The starting design was a 77-residue helical minibinder that sat across strands and loops of its target, a DUF192 domain-containing protein from Halobacteria. All structures and binding effects described here were computed, not measured.

Target sequence: MRVVHEPADGDETRTLATDIQMAEGVLAKVRGLRFRRSLPDDYALVFPFGHAGRRDIDMLFVRTSIDVLWISDNRVQQVKTLRPWIGFGLARADCVIELPPGVADGVEAGDRVLVESEDS

Starting binder sequence: MNLMKLFEQSVSQRDIHRLAYEKFARKNPGGSYREFYRELIREMLEDDEEMVEEFLELADGPSEEELRRIFEFHMNR

Folding the sequences together gives this model.
Amino acid sequence: MRVVHEPADGDETRTLATDIQMAEGVLAKVRGLRFRRSLPDDYALVFPFGHAGRRDIDMLFVRTSIDVLWISDNRVQQVKTLRPWIGFGLARADCVIELPPGVADGVEAGDRVLVESEDS
Amino acid sequence: MNLMKLFEQSVSQRDIHRLAYEKFARKNPGGSYREFYRELIREMLEDDEEMVEEFLELADGPSEEELRRIFEFHMNR
């Protein structure tokens, strides 16, 4: 699996991450990146929700800055870099993606971001 | 009640903040938000001294106003 960014202006598609962890269950979503000592290179934590809703993200017990994408129907609703501990944000989304800081540089609201399966 | 256990059982951050703050405020009338978050860190992570020290350093960086904002975020979410 990989996370791919497709700019709305038609610029070249790029890969944001290739080391994908899916936070599928309630416990996995509550834990998120809390207490992690380090993040792998090219890492993404993907929070699938299945439907759009209010998605509050906080940084309690998160040790590093992260980039956060709020996504609905594969379209970026909001992108923020959140500071460790005190960072927070919210937007309506059916999926949230958390990335190492700087990885989402150049991603803008209205762009497409997709989680692609490795089927070949 | 063990706050880490509640956290691991998916109890909301608002409920954890509410329970911890009620206890803190009773013991520390007029206590600062920094003092609250330092106590929360120690209660949640008491068995991991390195992690406690790391998060205490993180909690000392923000201004009292920044800590108030994140506290209010958790209490109102």

Helices 3 and 4 of the binder laid nonpolar side chains against the target's F35, F61 and W85, while helices 1 and 2 reached its V30, R34, F35 and L60. Helix 5 ran over the target's I86, F88 and D58. Salt bridges joined the binder's E54, E66 and R77 to the target. This design was the first baseline, the best design so far, against which a variant was judged.

## Variant 1: E54S

E54S, in binder helix 4, left predicted affinity about the same. The glutamate had formed a salt bridge with target R63, which the short serine hardly reached. Contacts appeared elsewhere, including binder L40 with target F61, and may have offset the loss. The baseline kept E54.

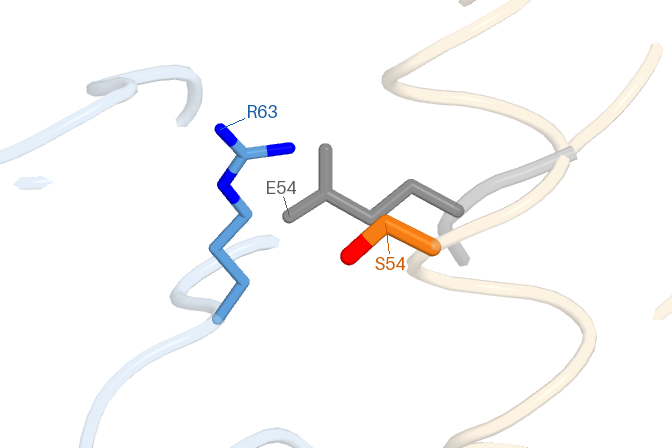
E54S beside target R63, with the old side chain in gray, the new one in orange and the target in blue. Throughout, dashed lines are the polar contacts of just the one model drawn; the text follows the consensus of the predictions, so the two can differ.

## Variant 2: R77L

R77L, at the binder's C-terminus, was expected to reduce affinity. The arginine had made salt bridges with target D56 and D58 and a hydrogen bond to the backbone of D56. Leucine's side chain can do neither, which may be why the variant could not be placed reliably on the target.

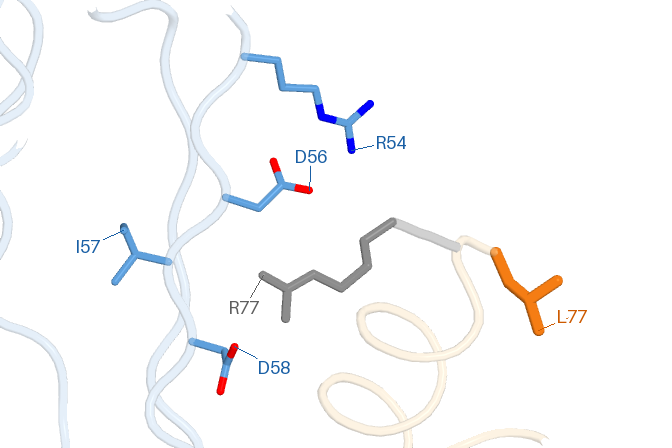
R77L laid onto the baseline pose, with target R54, D56, I57 and D58.

## Variant 3: D48W

D48W, in the loop between binder helices 3 and 4, came out behind in the prediction. The aspartate had no persistent contact with the target, and the variant's placement was uncertain, so contacts did not explain the result. A bulky aromatic ring may simply have suited this loop less well than a small, charged side chain.

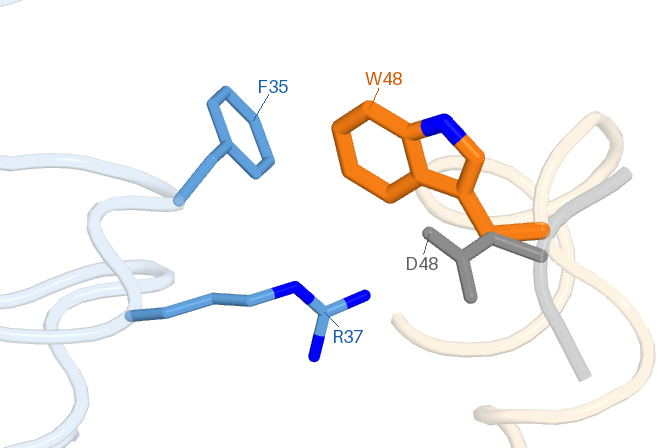
D48W laid onto the baseline pose, with target F35 and R37.

## Variant 4: F55W

With F55W in helix 4, the binder came out level with the baseline in the prediction. Phenylalanine had rested against target F61, V62, R63 and W85. Tryptophan traded V62 and W85 for target F35, R36 and R37 and hydrogen-bonded to the backbone of F61. The larger ring apparently rearranged the contacts without a net benefit, and F55 stayed.

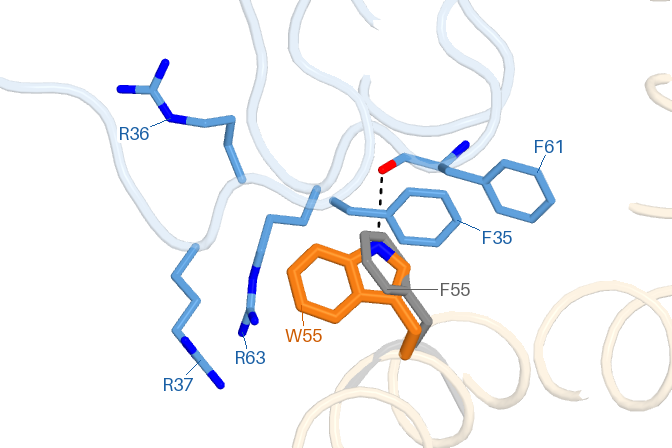
F55W with the old binder laid onto the new pose, showing target F35, R36, R37, F61 and R63.

## Variant 5: I70W

The substitution I70W, in binder helix 5, was expected to reduce affinity. Isoleucine had nestled against target I86 and F88, whereas the tryptophan variant had no dependable binding arrangement. Both side chains are hydrophobic, so excess bulk was the likelier problem.

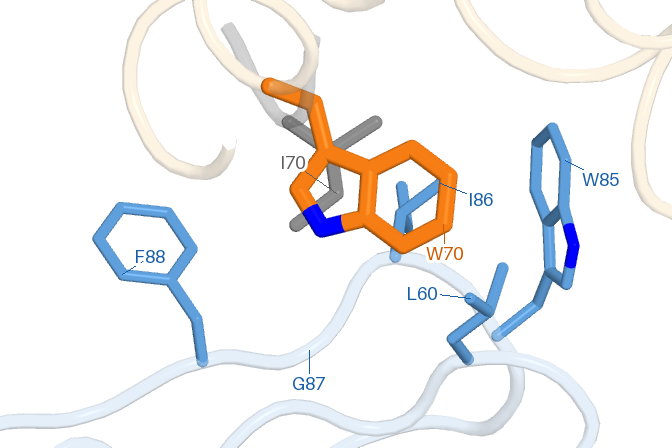
I70W with target L60, W85, I86, G87 and F88.

## Variant 6: R77E

Reversing the charge of the binder's last side chain with R77E put the variant behind in the prediction. Its position on the target was poorly defined. Where arginine had paired with target D56 and D58, glutamate would bring another negative charge, probably turning attraction into repulsion.

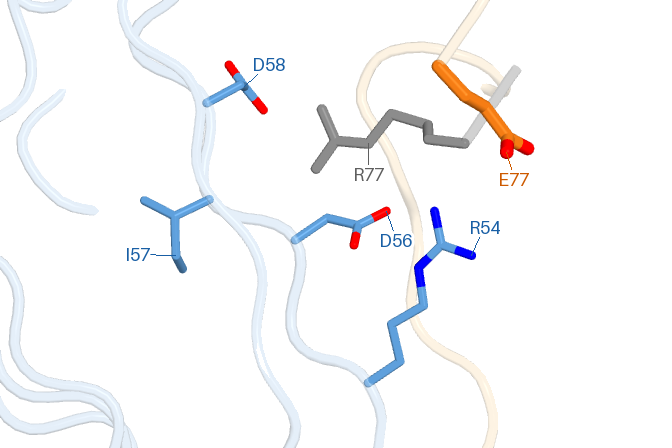
R77E with target R54, D56, I57 and D58.

## Variant 7: E66N

E66N, in binder helix 5, was expected to leave affinity essentially unchanged. Glutamate had formed a salt bridge with target R83 and touched target I86, while asparagine made no lasting contact. The binder shifted, its Q13 gaining hydrogen bonds with target R34 and D56 as its F7 left target R34 and F35. These changes may have balanced out, and E66 was retained.

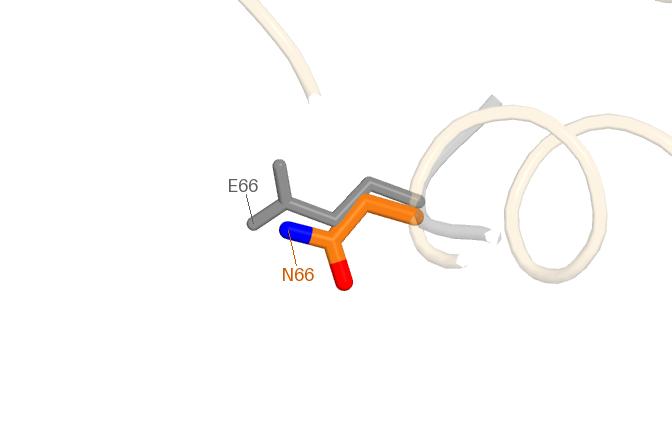
E66N with the old binder laid onto the new pose and no target residue close enough to be drawn.

## Variant 8: R77H

R77H, again at the binder's C-terminus, came out behind in the prediction. No trustworthy pose emerged. Histidine can form hydrogen bonds, but it is shorter than arginine and mostly uncharged at neutral pH. Together with the leucine and glutamate variants, this suggested that target D56 and D58 favored a long, positively charged partner.

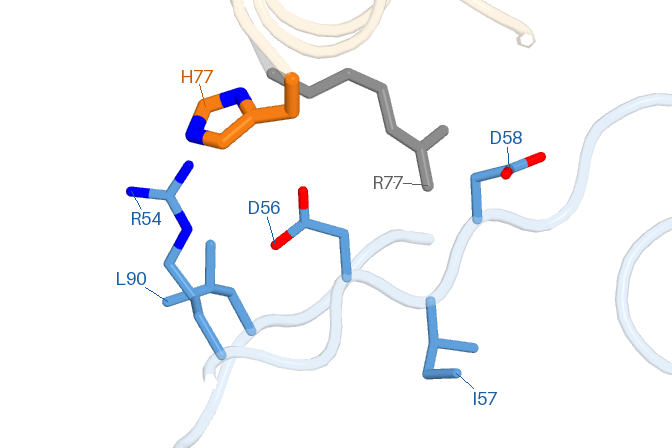
R77H with target R54, D56, I57, D58 and L90.

## Variant 9: F73D

In binder helix 5, F73D was expected to reduce affinity. The ring had lain against target D58 and F88, and without it the binder's placement became doubtful. Aspartate removed nonpolar surface and would put a negative charge near D58, either of which could have contributed.

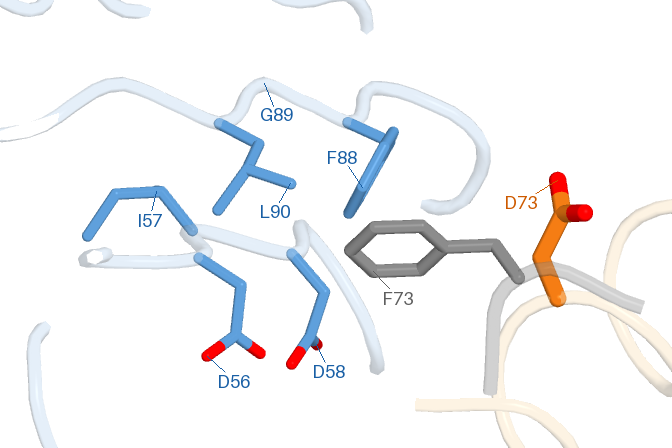
F73D with target D56, I57, D58, F88, G89 and L90.

## Variant 10: I70V

I70V, in binder helix 5, came out far ahead in the prediction. Valine, one carbon smaller than isoleucine, kept the contacts with target I86 and F88. Elsewhere, binder F73 reached target I57 and binder Q13 hydrogen-bonded to target R34, although binder H17 left target L60. Set beside the tryptophan result, this suggested a tight site where a smaller side chain let the helix settle better. The variant became the baseline.

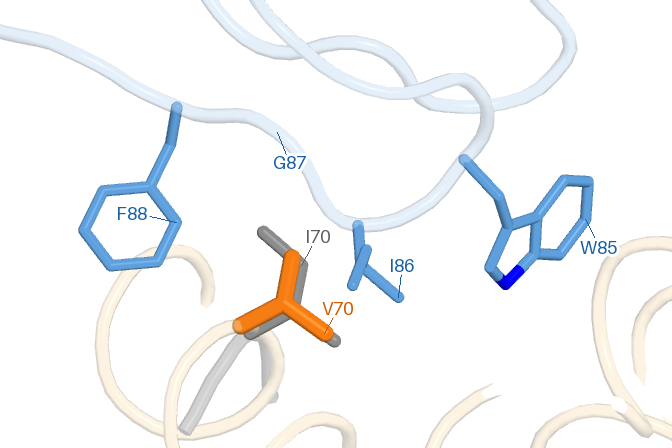
I70V with target W85, I86, G87 and F88.

## Variant 11: F73R

F73R, in helix 5 of the new baseline, was expected to reduce affinity sharply. Phenylalanine had spanned target D56, I57, D58 and F88, but arginine touched only F88 and formed no salt bridge with either aspartate. Binder V70 also lost target F88, and binder Q13 its hydrogen bond to target R34. Since both charges had fared poorly here, the site appeared to favor a nonpolar ring.

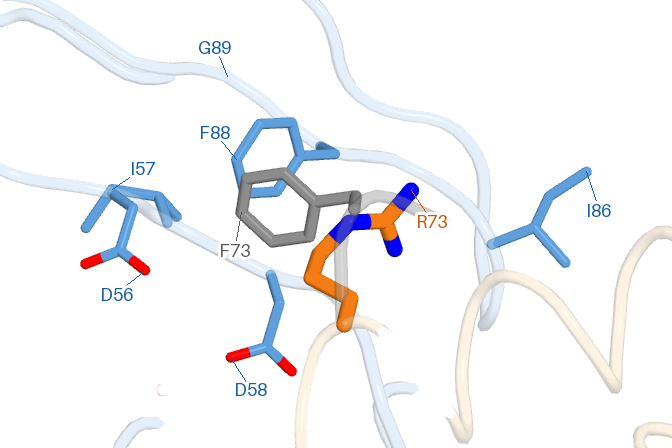
F73R with target D56, I57, D58, I86, F88 and G89.

## Variant 12: M51Q

M51Q, in binder helix 4, was expected to enhance affinity greatly. In the baseline, methionine had only grazed target F35 and R63. Glutamine is similar in length but ends in an amide, and it hydrogen-bonded to R63. Exchanging a marginal nonpolar contact for a polar partner to that arginine plausibly accounted for the gain. M51Q joined I70V in the baseline.

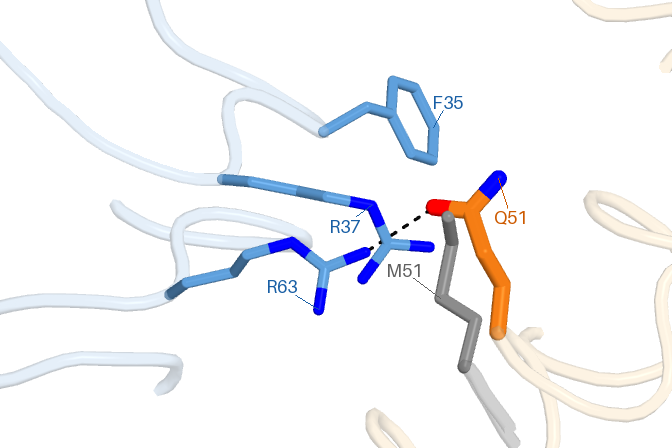
M51Q with target F35, R37 and R63.

## Variant 13: Y37F

With Y37F in helix 3, the binder came out far behind in the prediction. Only a hydroxyl was removed, and the ring still met target L60 and W85, so its own contacts did not explain the drop. The effect may have been indirect: binder Q13 lost its contact with target V30 and its hydrogen bond to target R34, and binder L40 parted from target F61.

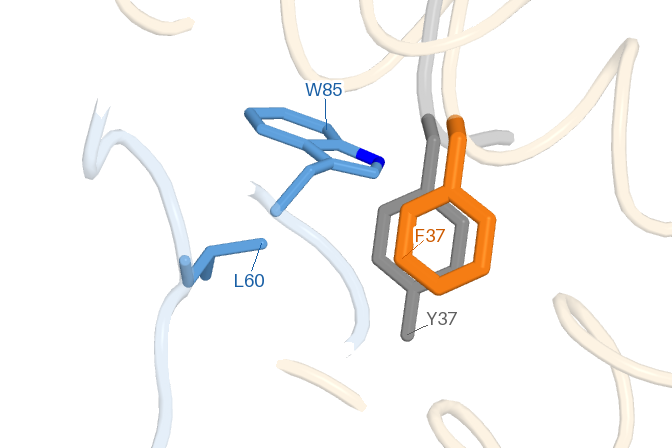
Y37F with target L60 and W85.

## Variant 14: P62W

P62W, in the loop before binder helix 5, was expected to reduce affinity substantially. Proline had touched target I86, and tryptophan reached target W85 as well. However, binder Y37 lost target L60, and binder L40 and I41 lost target F61. Replacing a compact, rigid residue with a large one seemed to add local contact at the expense of helix 3.

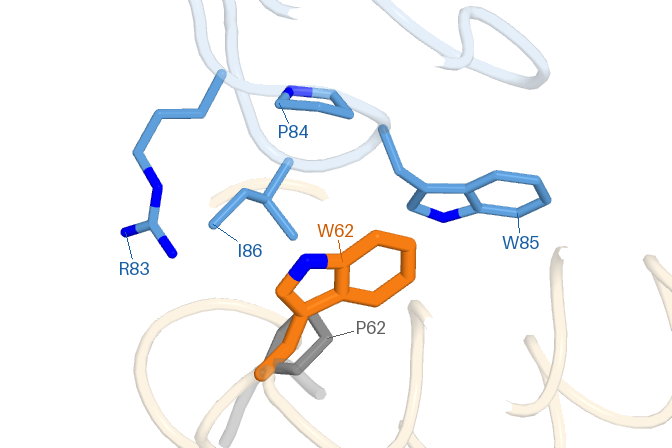
P62W with target R83, P84, W85 and I86.

## Variant 15: H74L

H74L, in binder helix 5, made little difference to predicted affinity. Leucine lay against target D58 and L60 just as histidine had, suggesting that the polar ring was not essential. Nearby, binder F73 exchanged target I57 and D58 for G89. The baseline kept H74.

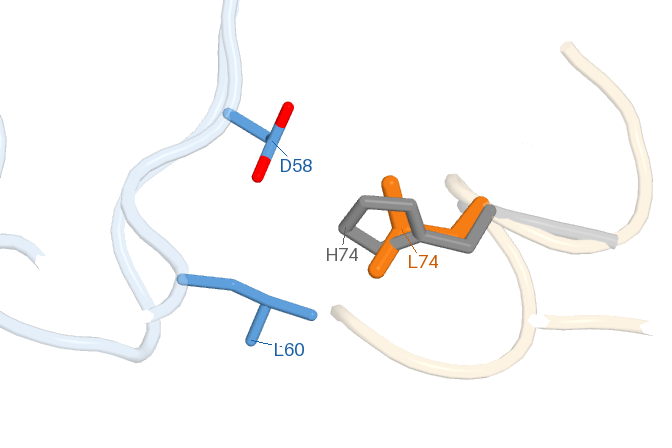
H74L with target D58 and L60.

## Variant 16: L58I

L58I, in binder helix 4, came out ahead in the prediction. Leucine had leaned on target P84, whereas isoleucine met target R63. The two are the same size but branch at different carbons, so the gain may have come from a better fit against the arginine already engaged by binder Q51. The substitution was carried forward.

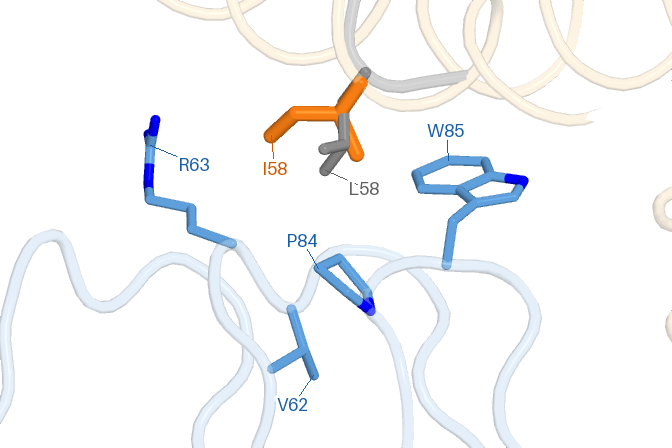
L58I with target V62, R63, P84 and W85.

## The final design

The best design overall combined M51Q, L58I and I70V. It came out far ahead of the start in the prediction, and its interface was modelled with confidence.

Final binder sequence: MNLMKLFEQSVSQRDIHRLAYEKFARKNPGGSYREFYRELIREMLEDDEEQVEEFLEIADGPSEEELRRVFEFHMNR

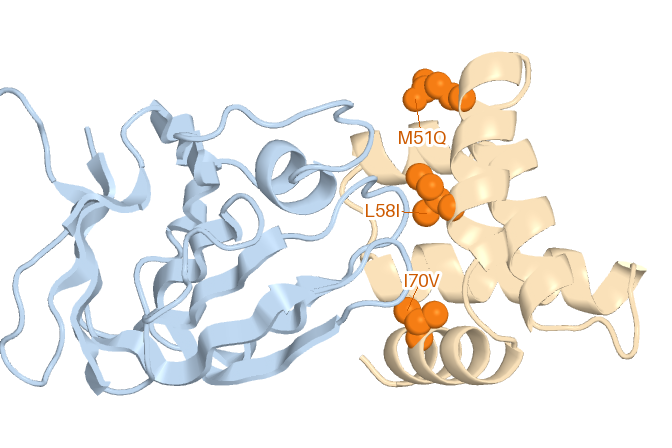
The whole final complex, with the target in pale blue, the binder in pale orange and the side chains changed by M51Q, L58I and I70V as orange spheres.

## What this target wants from a binder

The predictions favored a hydrophobic center bordered by matched polar groups. Binder Y37, L40, I41, M44, L45 and F55 covered the target's F35, L60, F61 and W85. Tyrosine was strongly preferred to phenylalanine at binder position 37, while position 55 accepted phenylalanine or tryptophan. Over the target's I86 and F88, the favored binder residues were a compact proline at 62, a small valine at 70 and an aromatic phenylalanine at 73.

Among the polar sites, the target's D56 and D58 were best served by arginine at binder position 77, and its R63 by a hydrogen-bonding glutamine at binder position 51 with isoleucine at 58. The salt bridges of binder E54 and E66 could each be given up at little predicted cost, and binder position 74 tolerated leucine.

The predictions argued against tryptophan at binder positions 48, 62 and 70, either charge at 73, removal of the hydroxyl at 37, and loss of the positive charge at 77.